The target is a TfoX N-terminal domain-containing protein from an unclassified Phenylobacterium. Its binding site combines strands rich in aromatic residues and methionine with neighbouring loops and both ends of the chain. The binder is a nanobody (VHH).

Target sequence: MAWTKSPTSLVDLFELSLPDAPGLQRRKMFGYPVAFVNGHMCAGLFQDSAFARLPPALSAELVADHGARPFEPMPGRPMRAYLALPEEVVEDEARFADLLGAAYAFTAGLPPKPPKSTRSSPR

Starting nanobody: QLQLVESGGGLVQAGGSMRLSCAASGTVDFWIMGWHRQAPGKQRELVAKIMGGSTYYDDSVKGRFTISRDNTKNTVYLQMNSLKVEDTAVYYCAAIPASDWDDEYWGQGTQVTVSS

Computed backbone of the complex, before any changes:
Amino acid sequence: MAWTKSPTSLVDLFELSLPDAPGLQRRKMFGYPVAFVNGHMCAGLFQDSAFARLPPALSAELVADHGARPFEPMPGRPMRAYLALPEEVVEDEARFADLLGAAYAFTAGLPPKPPKSTRSSPR
Amino acid sequence: QLQLVESGGGLVQAGGSMRLSCAASGTVDFWIMGWHRQAPGKQRELVAKIMGGSTYYDDSVKGRFTISRDNTKNTVYLQMNSLKVEDTAVYYCAAIPASDWDDEYWGQGTQVTVSS
């Protein structure tokens, strides 16, 4: 099965909706836009979907009200810290931006990742 | 701490072939791995990637390049055929665990120069 690119409109929306906030880093992970803070990924795109690391209460709300599921880029191997955002949530642009802001704030509050002994060069 | 070591680069004439190798210092069975390149004066761009049995190729290399992996050797390959001058770049191997994208690893790069 081949990988697909994120639609240009989704990429543009994601980049517009990310908060302009301290320590936020925009990166690409194998061609997909992602956002980091304090060495942790807080949100990103995968194919035609968006995903985010959200507080437990907000995640539970999205599961209960919209049927959201854990982000699972490789079948059978979910990334339990991240929720795949339902299409109707992403299509509501104000709500999407609010969720990305919440993802940033939640992730910024995590303990910073220890530095790695690797090159710091971005792609 | 995973290390990636590229090899196989060099000088090749247009129309020729070359195979790049990227050896990982540990198990990469459930990792996303791939090749990026950076041509002079350009940004680093994704060339090909592989996760499990799924592959992706940039349109500029489709049909000419093949990514493959040998998990028993923790190695990913890039077979480059019908090389063009436009393929001249530093080629970088990259890897991340499929279930944890916080940890991105890069090789040092290997130069590929295609002469006419």
């Amino acid at each position: 099965m081949a990988w697909t690119k994120s639609p240009t409109s989704l990429v543009d929306l994601f980049e517009l909706s990310l908060p302009d906030a301290p320590g936020l880093q925009r990166r690409k992970m194998f061609g997909y836009p992602v956002a980091f803070v304090n060495g942790h990924m807080c949100a990103g795109l995968f194919q035609d979907s968006a995903f985010a690391r959200l507080p437990p209460a907000l995640s539970a709300e999205l599961v209960a009200d919209h049927g959201a599921r854990p982000f699972e880029p490789m079948p059978g191997r979910p990334m339990r810290a991240y929720l795949a955002l339902p299409e109707e949530v992403v299509e509501d642009e104000a709500r999407f931006a609010d969720l990305l802001g919440a993802a940033y704030a939640f992730t910024a509050g995590l303990p910073p990742k220890p530095p790695k002994s690797t090159r710091s060069s971005p792609r | 701490q995973l290390q990636l070591v590229e090899s196989g680069g060099g000088l090749v004439q247009a129309g020729g072939s070359m195979r790049l190798s990227c050896a990982a210092s540990g198990t990469v069975d459930f990792w996303i791995m791939g090749w990026h390149r950076q041509a002079p004066g350009k940004q680093r761009e994704l060339v090909a990637k592989i996760m499990g049995g799924s592959t992706y190729y940039d349109d500029s290399v489709k049909g000419r390049f093949t990514i493959s992996r040998d998990n028993t050797k923790n190695t990913v390959y890039l077979q480059m055929n019908s090389l063009k001058v436009e393929d001249t770049a530093v080629y970088y191997c990259a890897a991340i665990p499929a279930s944890d994208w916080d940890d991105e690893y890069w090789g040092q790069g290997t130069q590929v120069t295609v002469s006419s």

All structures and binding outcomes here are computed predictions, and none is an experimental measurement. Numbering runs sequentially along each chain, following no antibody scheme. Target residues are labelled as such, and all others belong to the binder.

At the start, I32, H36, L46, K49, A94 and I96 surround target F30, while CDR2 lies against target W3. In CDR3, W101 occupies a hydrophobic pocket, and D102 and D103 pair with target K113. Each variant is compared with the parent sequence, meaning the best design so far.

## Variant 1: T55F/Y56W

The T55F/Y56W variant is predicted to bind about as well as the parent sequence, which stays. In CDR2, T55 only grazes the target, whereas F55 makes a backbone-to-backbone hydrogen bond with target M1. W56 keeps the tyrosine's contact with target W3 but loses target K5. The larger rings bring no apparent net benefit.

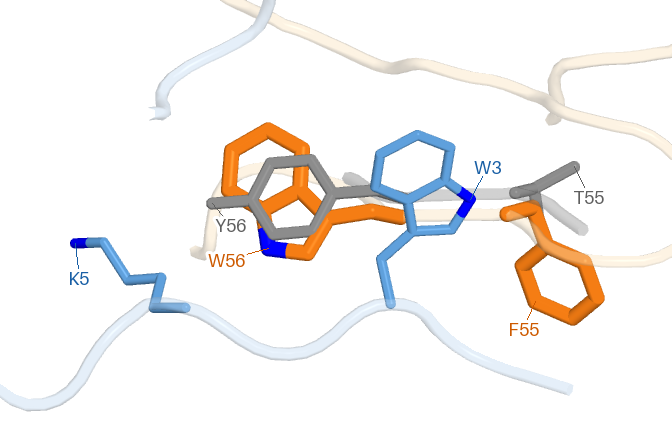
T55F/Y56W beside target W3 and K5, with old side chains in gray, new ones in orange and target residues in blue. Only one of the repeated predictions is pictured each time, with dashes for its possible hydrogen bonds; the discussion ignores those that don't recur across predictions.

## Variant 2: Y56D/D102E/E104M

With Y56D/D102E/E104M, predicted binding is enhanced. In CDR3, E102 keeps the aspartate's salt bridge to target K113 and hydrogen bond to the backbone of target M41. One methylene longer, it adds a salt bridge to target R53, a hydrogen bond to target Y82 and packing against target F36, while its hydrogen bond to target H40 gives way to packing.

M104 retains target M29, adds target F30 and hydrogen-bonds through its backbone to target R119. In CDR2, D56 holds target W3 but loses target K5. Longer reach at 102 and a nonpolar chain at 104 are plausible contributors, though neither is isolated. All three replacements carry forward.

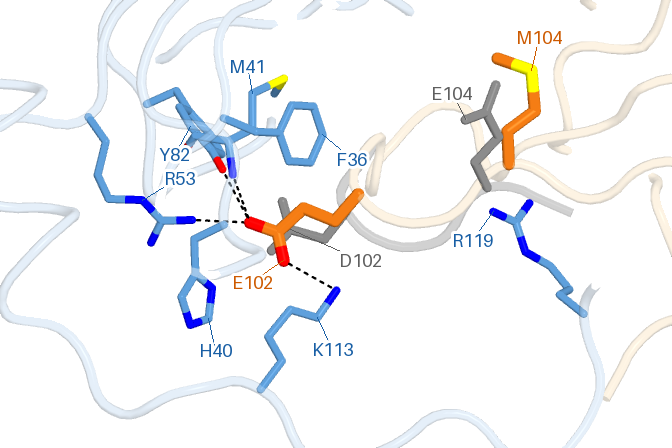
D102E/E104M among target F36, H40, M41, R53, Y82, K113 and R119.

## Variant 3: W101M/Y105W

Adding W101M/Y105W to CDR3 is expected to weaken binding, so neither is kept. M101 stays in the pocket but loses the tryptophan's contacts with target M29, M41 and F51. W105 trades target R119 for target K116 and S120 to P122, and E102 leaves target F36. New contacts with the target's tail may not repay the losses on its strands.

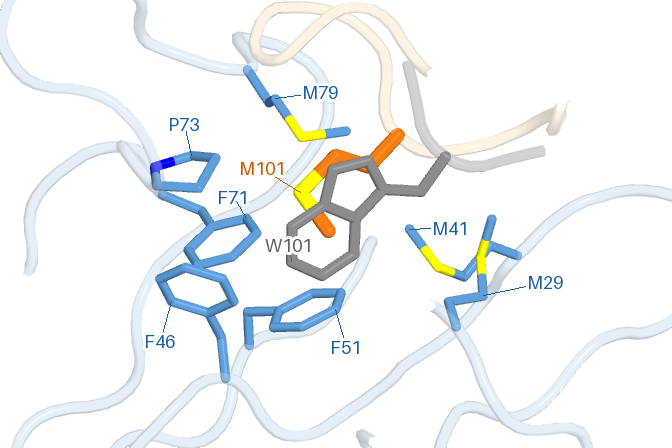
W101M in the pocket of target M29, M41, F46, F51, F71, P73 and M79.

## Variant 4: I32L/K49Y/S99W

Set against the parent sequence, I32L/K49Y/S99W is predicted to bind far worse and is dropped. L32 in CDR1 and Y49 in CDR2 still touch target W3 and F30, and position 99 in CDR3 remains peripheral. Y49, however, lacks the lysine's hydrogen bond to the backbone of target F30, and D56 loses target W3. The missing bond is a plausible cause, but the other replacements may contribute.

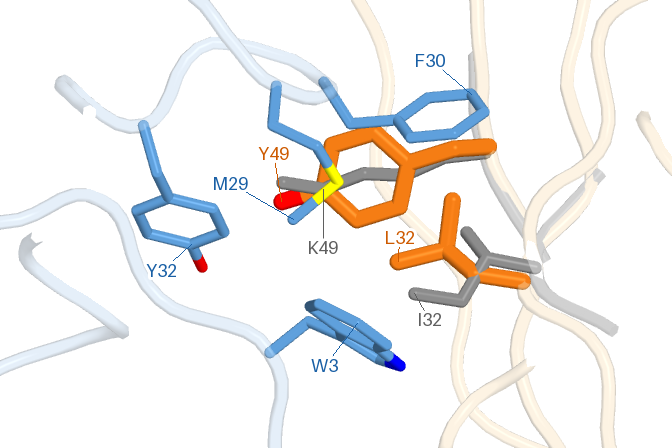
K49Y/I32L near target W3, M29, F30 and Y32.

## Variant 5: S54A/W101L

With S54A/W101L, modelled binding is enhanced. In CDR2, A54 exchanges the serine's hydrogen bond to target M1 for packing and keeps its backbone bond to target W3. L101 gives up target M41, F46 and F51 but holds target M29, F71, P73 and M79.

Meanwhile I32 reaches target F46, and E102 settles against target M41. A compact, branched side chain may serve the pocket while letting other residues close in, although the gain could also come from A54. Both replacements enter the parent sequence.

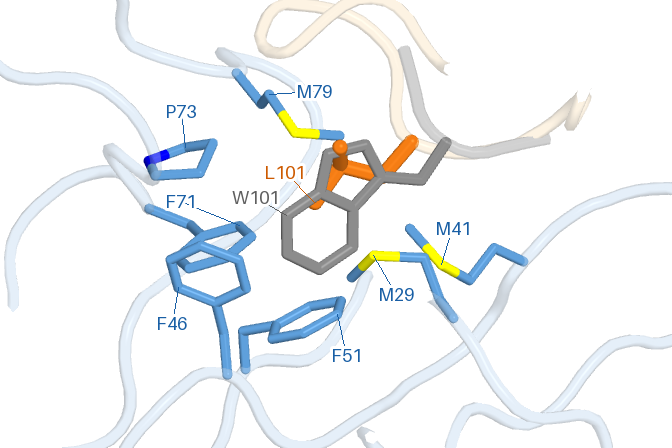
W101L amid target M29, M41, F46, F51, F71, P73 and M79.

## Variant 6: A98L/D103N

Introducing A98L/D103N into CDR3 is expected to make binding weaker, and the parent sequence stands. L98 extends beyond the alanine's contact with target M74 to target P73, R77 and M79. CDR1 contacts shift, with W31 engaging as binder F30 and I32 lose partners. Neutral N103 has only a hydrogen bond to target K113 where aspartate formed salt bridges with target K113 and K116. The lost charge may outweigh the added packing.

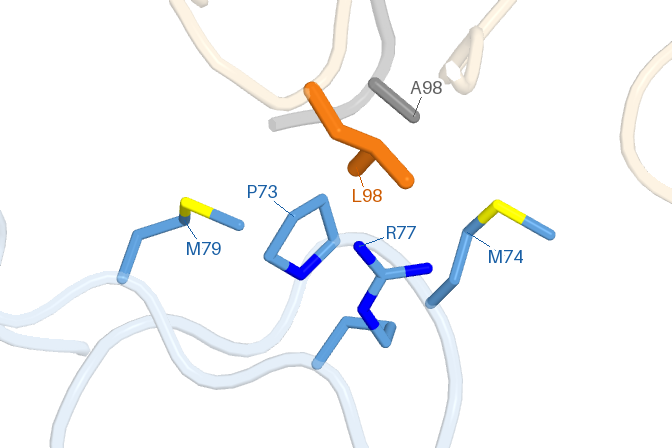
A98L beside target P73, M74, R77 and M79.

## Variant 7: I32Y/D103Y

The I32Y/D103Y variant is predicted to bind far worse than the parent sequence and is discarded. It has no reliable modelled placement, so its contacts are unknown. In the parent sequence, I32 sits among target W3, F30 and F46, where tyrosine may be too bulky. Tyrosine at 103 also removes the charge that pairs with target K113 and K116.

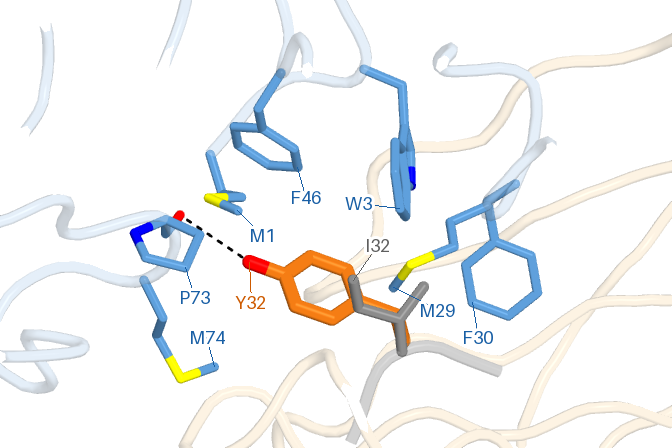
I32Y with target W3, F30, F46 and their neighbours.

## Variant 8: T55V/E102D

With T55V/E102D, predicted binding is greatly diminished, and the pair is dropped. Position 55 only brushes target W3, before and after. The shorter D102 keeps the salt bridge to target K113 but loses target F36, M41, R53 and Y82. These losses suggest that position 102 is responsible, though valine is not tested alone.

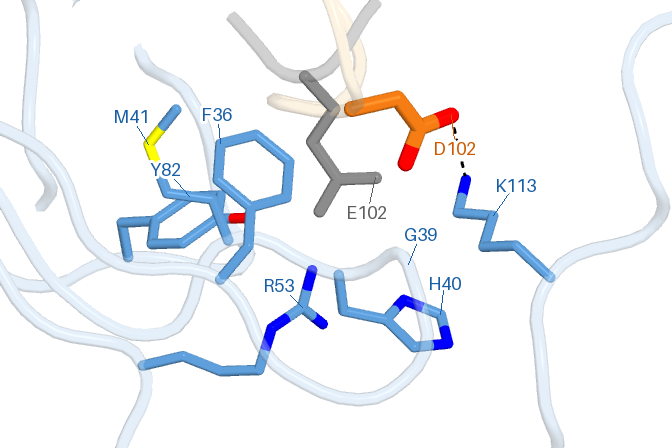
E102D facing target F36, M41, R53, Y82 and K113.

## Variant 9: A54S/M104D

Adding A54S/M104D is expected to make binding much weaker, so neither is retained. S54 regains hydrogen bonding to the target's N-terminal backbone. D104 gains a salt bridge to target K116 but gives up the methionine's packing against target M29 and F30, while D103 loses its bridge to target K113. New polar bonds seem a poor exchange for covering this hydrophobic surface.

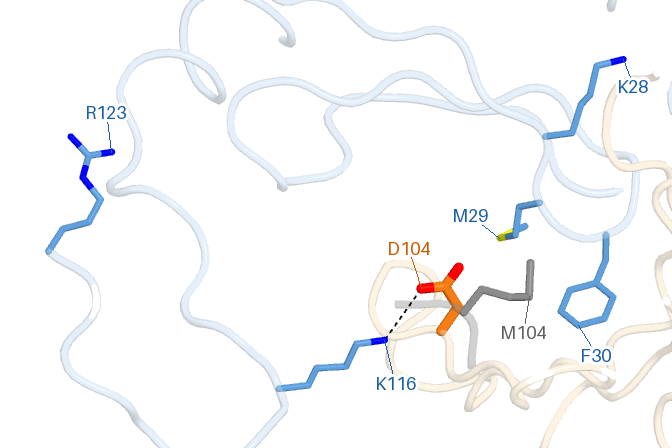
M104D near target M29, F30 and K116.

## Variant 10: M51L/E102T

For M51L/E102T, computed binding is roughly equivalent to that of the parent sequence, which stays. In CDR2, L51 keeps target M1 and W3 but loses target M74. T102 gives up the glutamate's salt bridges and hydrogen bonds, yet rests against target M41 and Y82. Charge at 102 thus appears dispensable here. Contact with those two residues, absent in variant 8, may matter more.

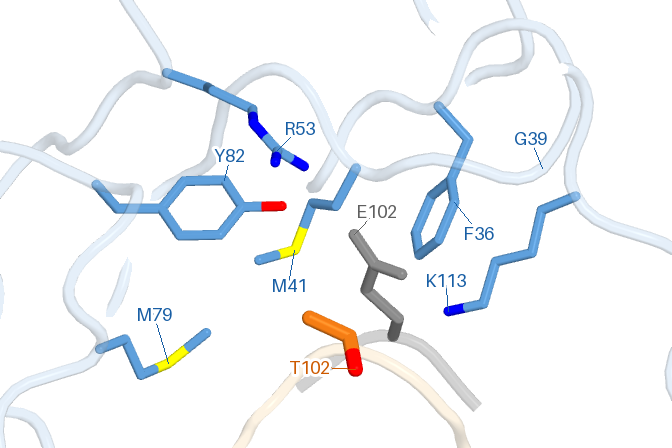
E102T beside target M41, R53, Y82 and K113.

## Variant 11: G34A/S99D/D100L

With G34A/S99D/D100L, predicted binding falls sharply, and the variant is discarded. No trustworthy model of the complex emerges. In the parent sequence, G34 in CDR1 hardly meets target F30, and S99 and D100 in CDR3 only skim target M79. These contacts do not explain the result, and altered loop shape is one possibility.

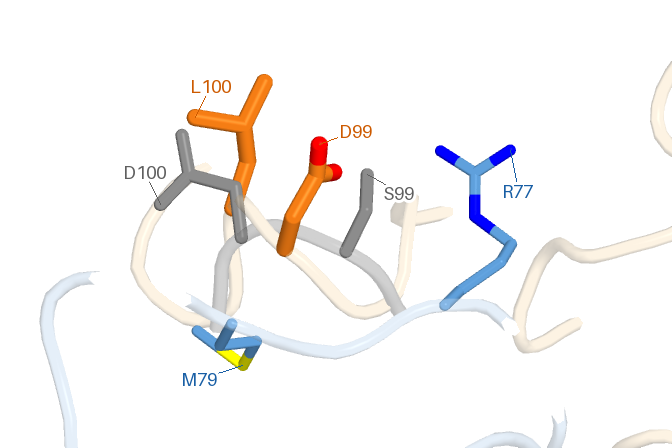
S99D/D100L near target R77 and M79.

## Variant 12: K49N/I50T/L101H

Introducing K49N/I50T/L101H is expected to weaken binding greatly, and none is kept. The binder cannot be placed with confidence. Asparagine may be too short for the lysine's bond to target F30, and histidine brings polarity into a hydrophobic pocket. I50 in CDR2 scarcely meets target W3, so any effect there is probably indirect.

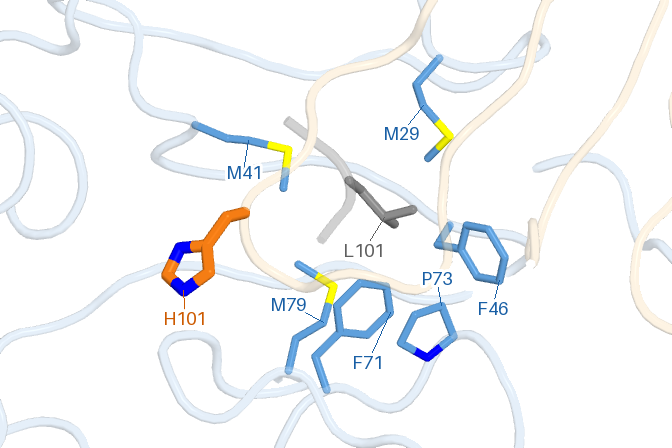
L101H, laid onto the pose of the parent sequence, among target M29, F71, P73 and M79.

## Variant 13: D103Y/M104D

Compared with the parent sequence, D103Y/M104D is predicted to bind far worse and is dropped. Y103 lies against target K113 and K116 without the aspartate's salt bridges. D104 again pairs with target K116 and abandons target M29 and F30. Moving the acid one position along apparently cannot substitute for an acid at 103 and a nonpolar chain at 104.

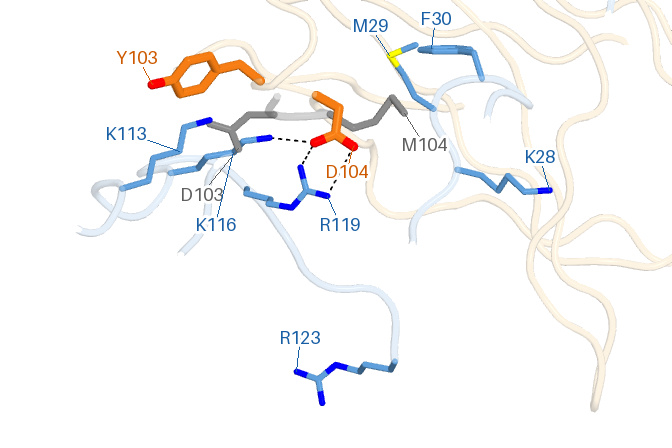
D103Y/M104D with target M29, F30, K113 and K116.

## Variant 14: L101W/E102D/M104E

With L101W/E102D/M104E, which restores three starting residues, modelled binding is diminished, and the parent sequence stands. W101 touches more of the pocket than leucine, and D102 this time keeps the bonds to target M41, R53 and Y82. However, position 102 loses target F36, position 104 loses target F30 and I32 loses target F46. A fuller pocket does not seem to offset these losses.

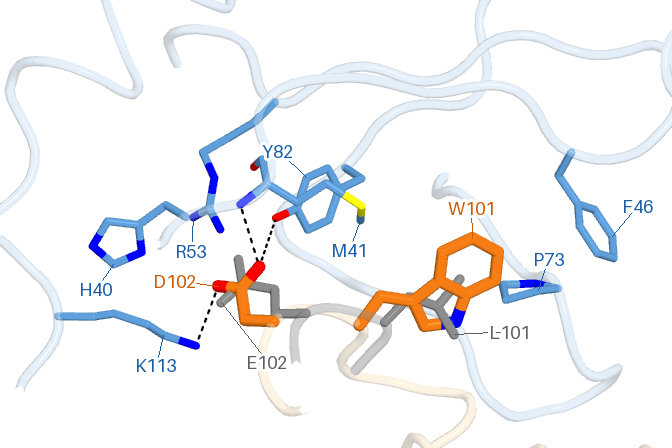
L101W/E102D among target M41, F46, R53, P73, Y82 and K113.

## Variant 15: M51V/D56M

Adding M51V/D56M to CDR2 is expected to make binding much weaker, so both are dropped. The modelled arrangement is too uncertain to read contacts from. In the parent sequence, both positions touch target W3, and M51 also reaches target M1 and M74. Short, beta-branched valine may fit less well than the leucine of variant 10, or losing the acid at 56 may matter.

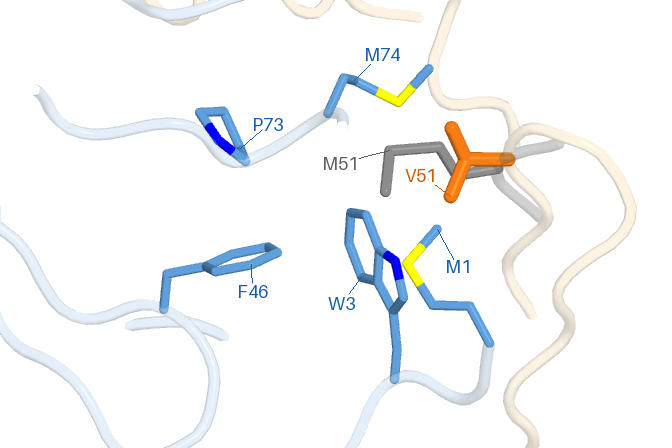
M51V near target M1, W3 and M74.

## Variant 16: I96V/A98L

The I96V/A98L variant is predicted to bind better than the parent sequence, and both CDR3 replacements carry forward. The smaller V96 still touches target F30, while L98 keeps target M74 and adds target F46. Elsewhere, binder F30 loses target R77, M51 loses target M74, and D103 loses its bridge to target K113 but keeps target K116.

Leucine has different partners here than in variant 6. Trimming position 96 may let it settle toward target F46, or D103N may have masked its benefit earlier.

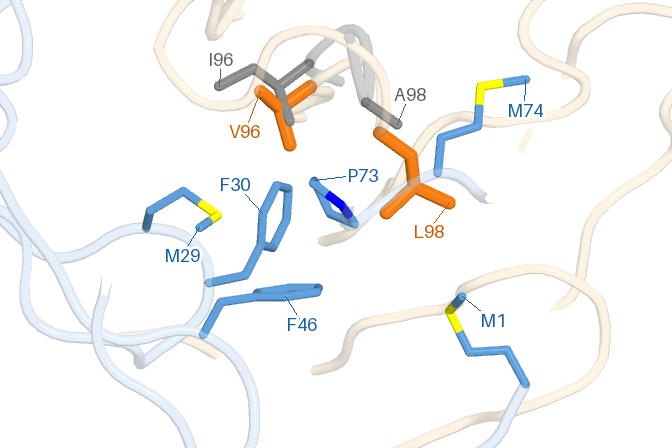
I96V/A98L beside target F30, F46 and M74.

## Variant 17: A94M/A95F

With A94M/A95F, predicted binding is greatly diminished, and the pair is discarded. At the base of CDR3, A94 lies against target F30 and A95 only grazes it. The variant gives no dependable placement. Larger side chains may crowd the space for that ring or disturb the nanobody's own packing.

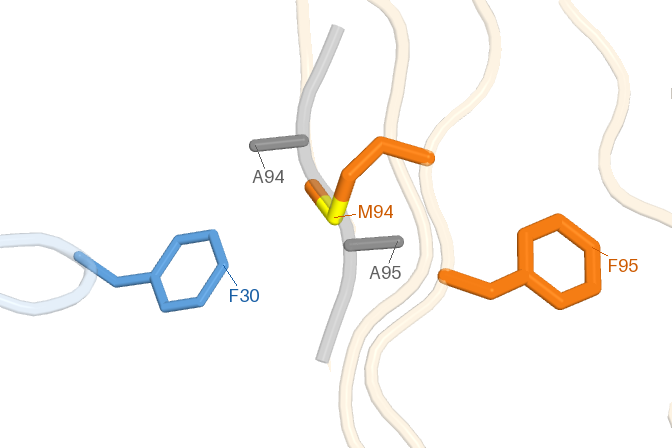
A94M/A95F next to target F30.

## What the predictions favor

The best design carries S54A/Y56D/I96V/A98L/W101L/D102E/E104M. It is predicted to bind far better than the start, with a confidently modelled interface.

Final sequence: QLQLVESGGGLVQAGGSMRLSCAASGTVDFWIMGWHRQAPGKQRELVAKIMGGATDYDDSVKGRFTISRDNTKNTVYLQMNSLKVEDTAVYYCAAVPLSDLEDMYWGQGTQVTVSS

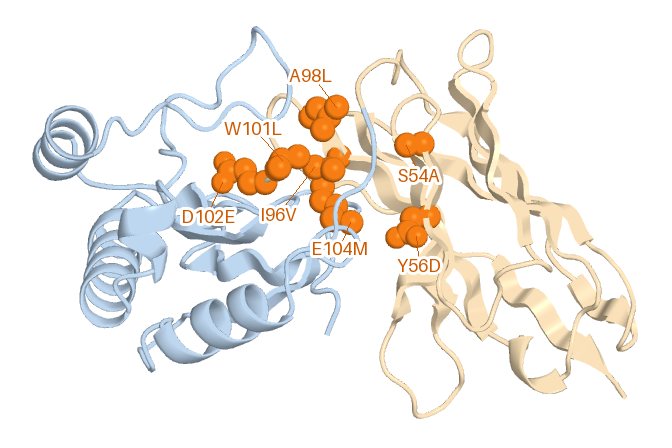
The final complex, with the target in pale blue, the binder in pale orange and side chains that differ from the start as orange spheres.

Because the replacements come in groups, preferences at single positions are inferences. Around target F30 and W3, the predictions favor modest nonpolar side chains at 32, 54, 94 and 96, methionine or leucine at 51, and K49 with its bond to the target backbone. In CDR3, they favor L98 alongside V96 to reach target F46 and M74, L101 in the hydrophobic pocket, and M104 over target M29 and F30. At the polar edge, they favor an acid at 103 near target K116, and glutamate or threonine at 102 against target M41 and Y82.

They disfavor added bulk around target F30, replacing K49, shortening E102 to aspartate, removing the charge at 103 and placing an acid at 104.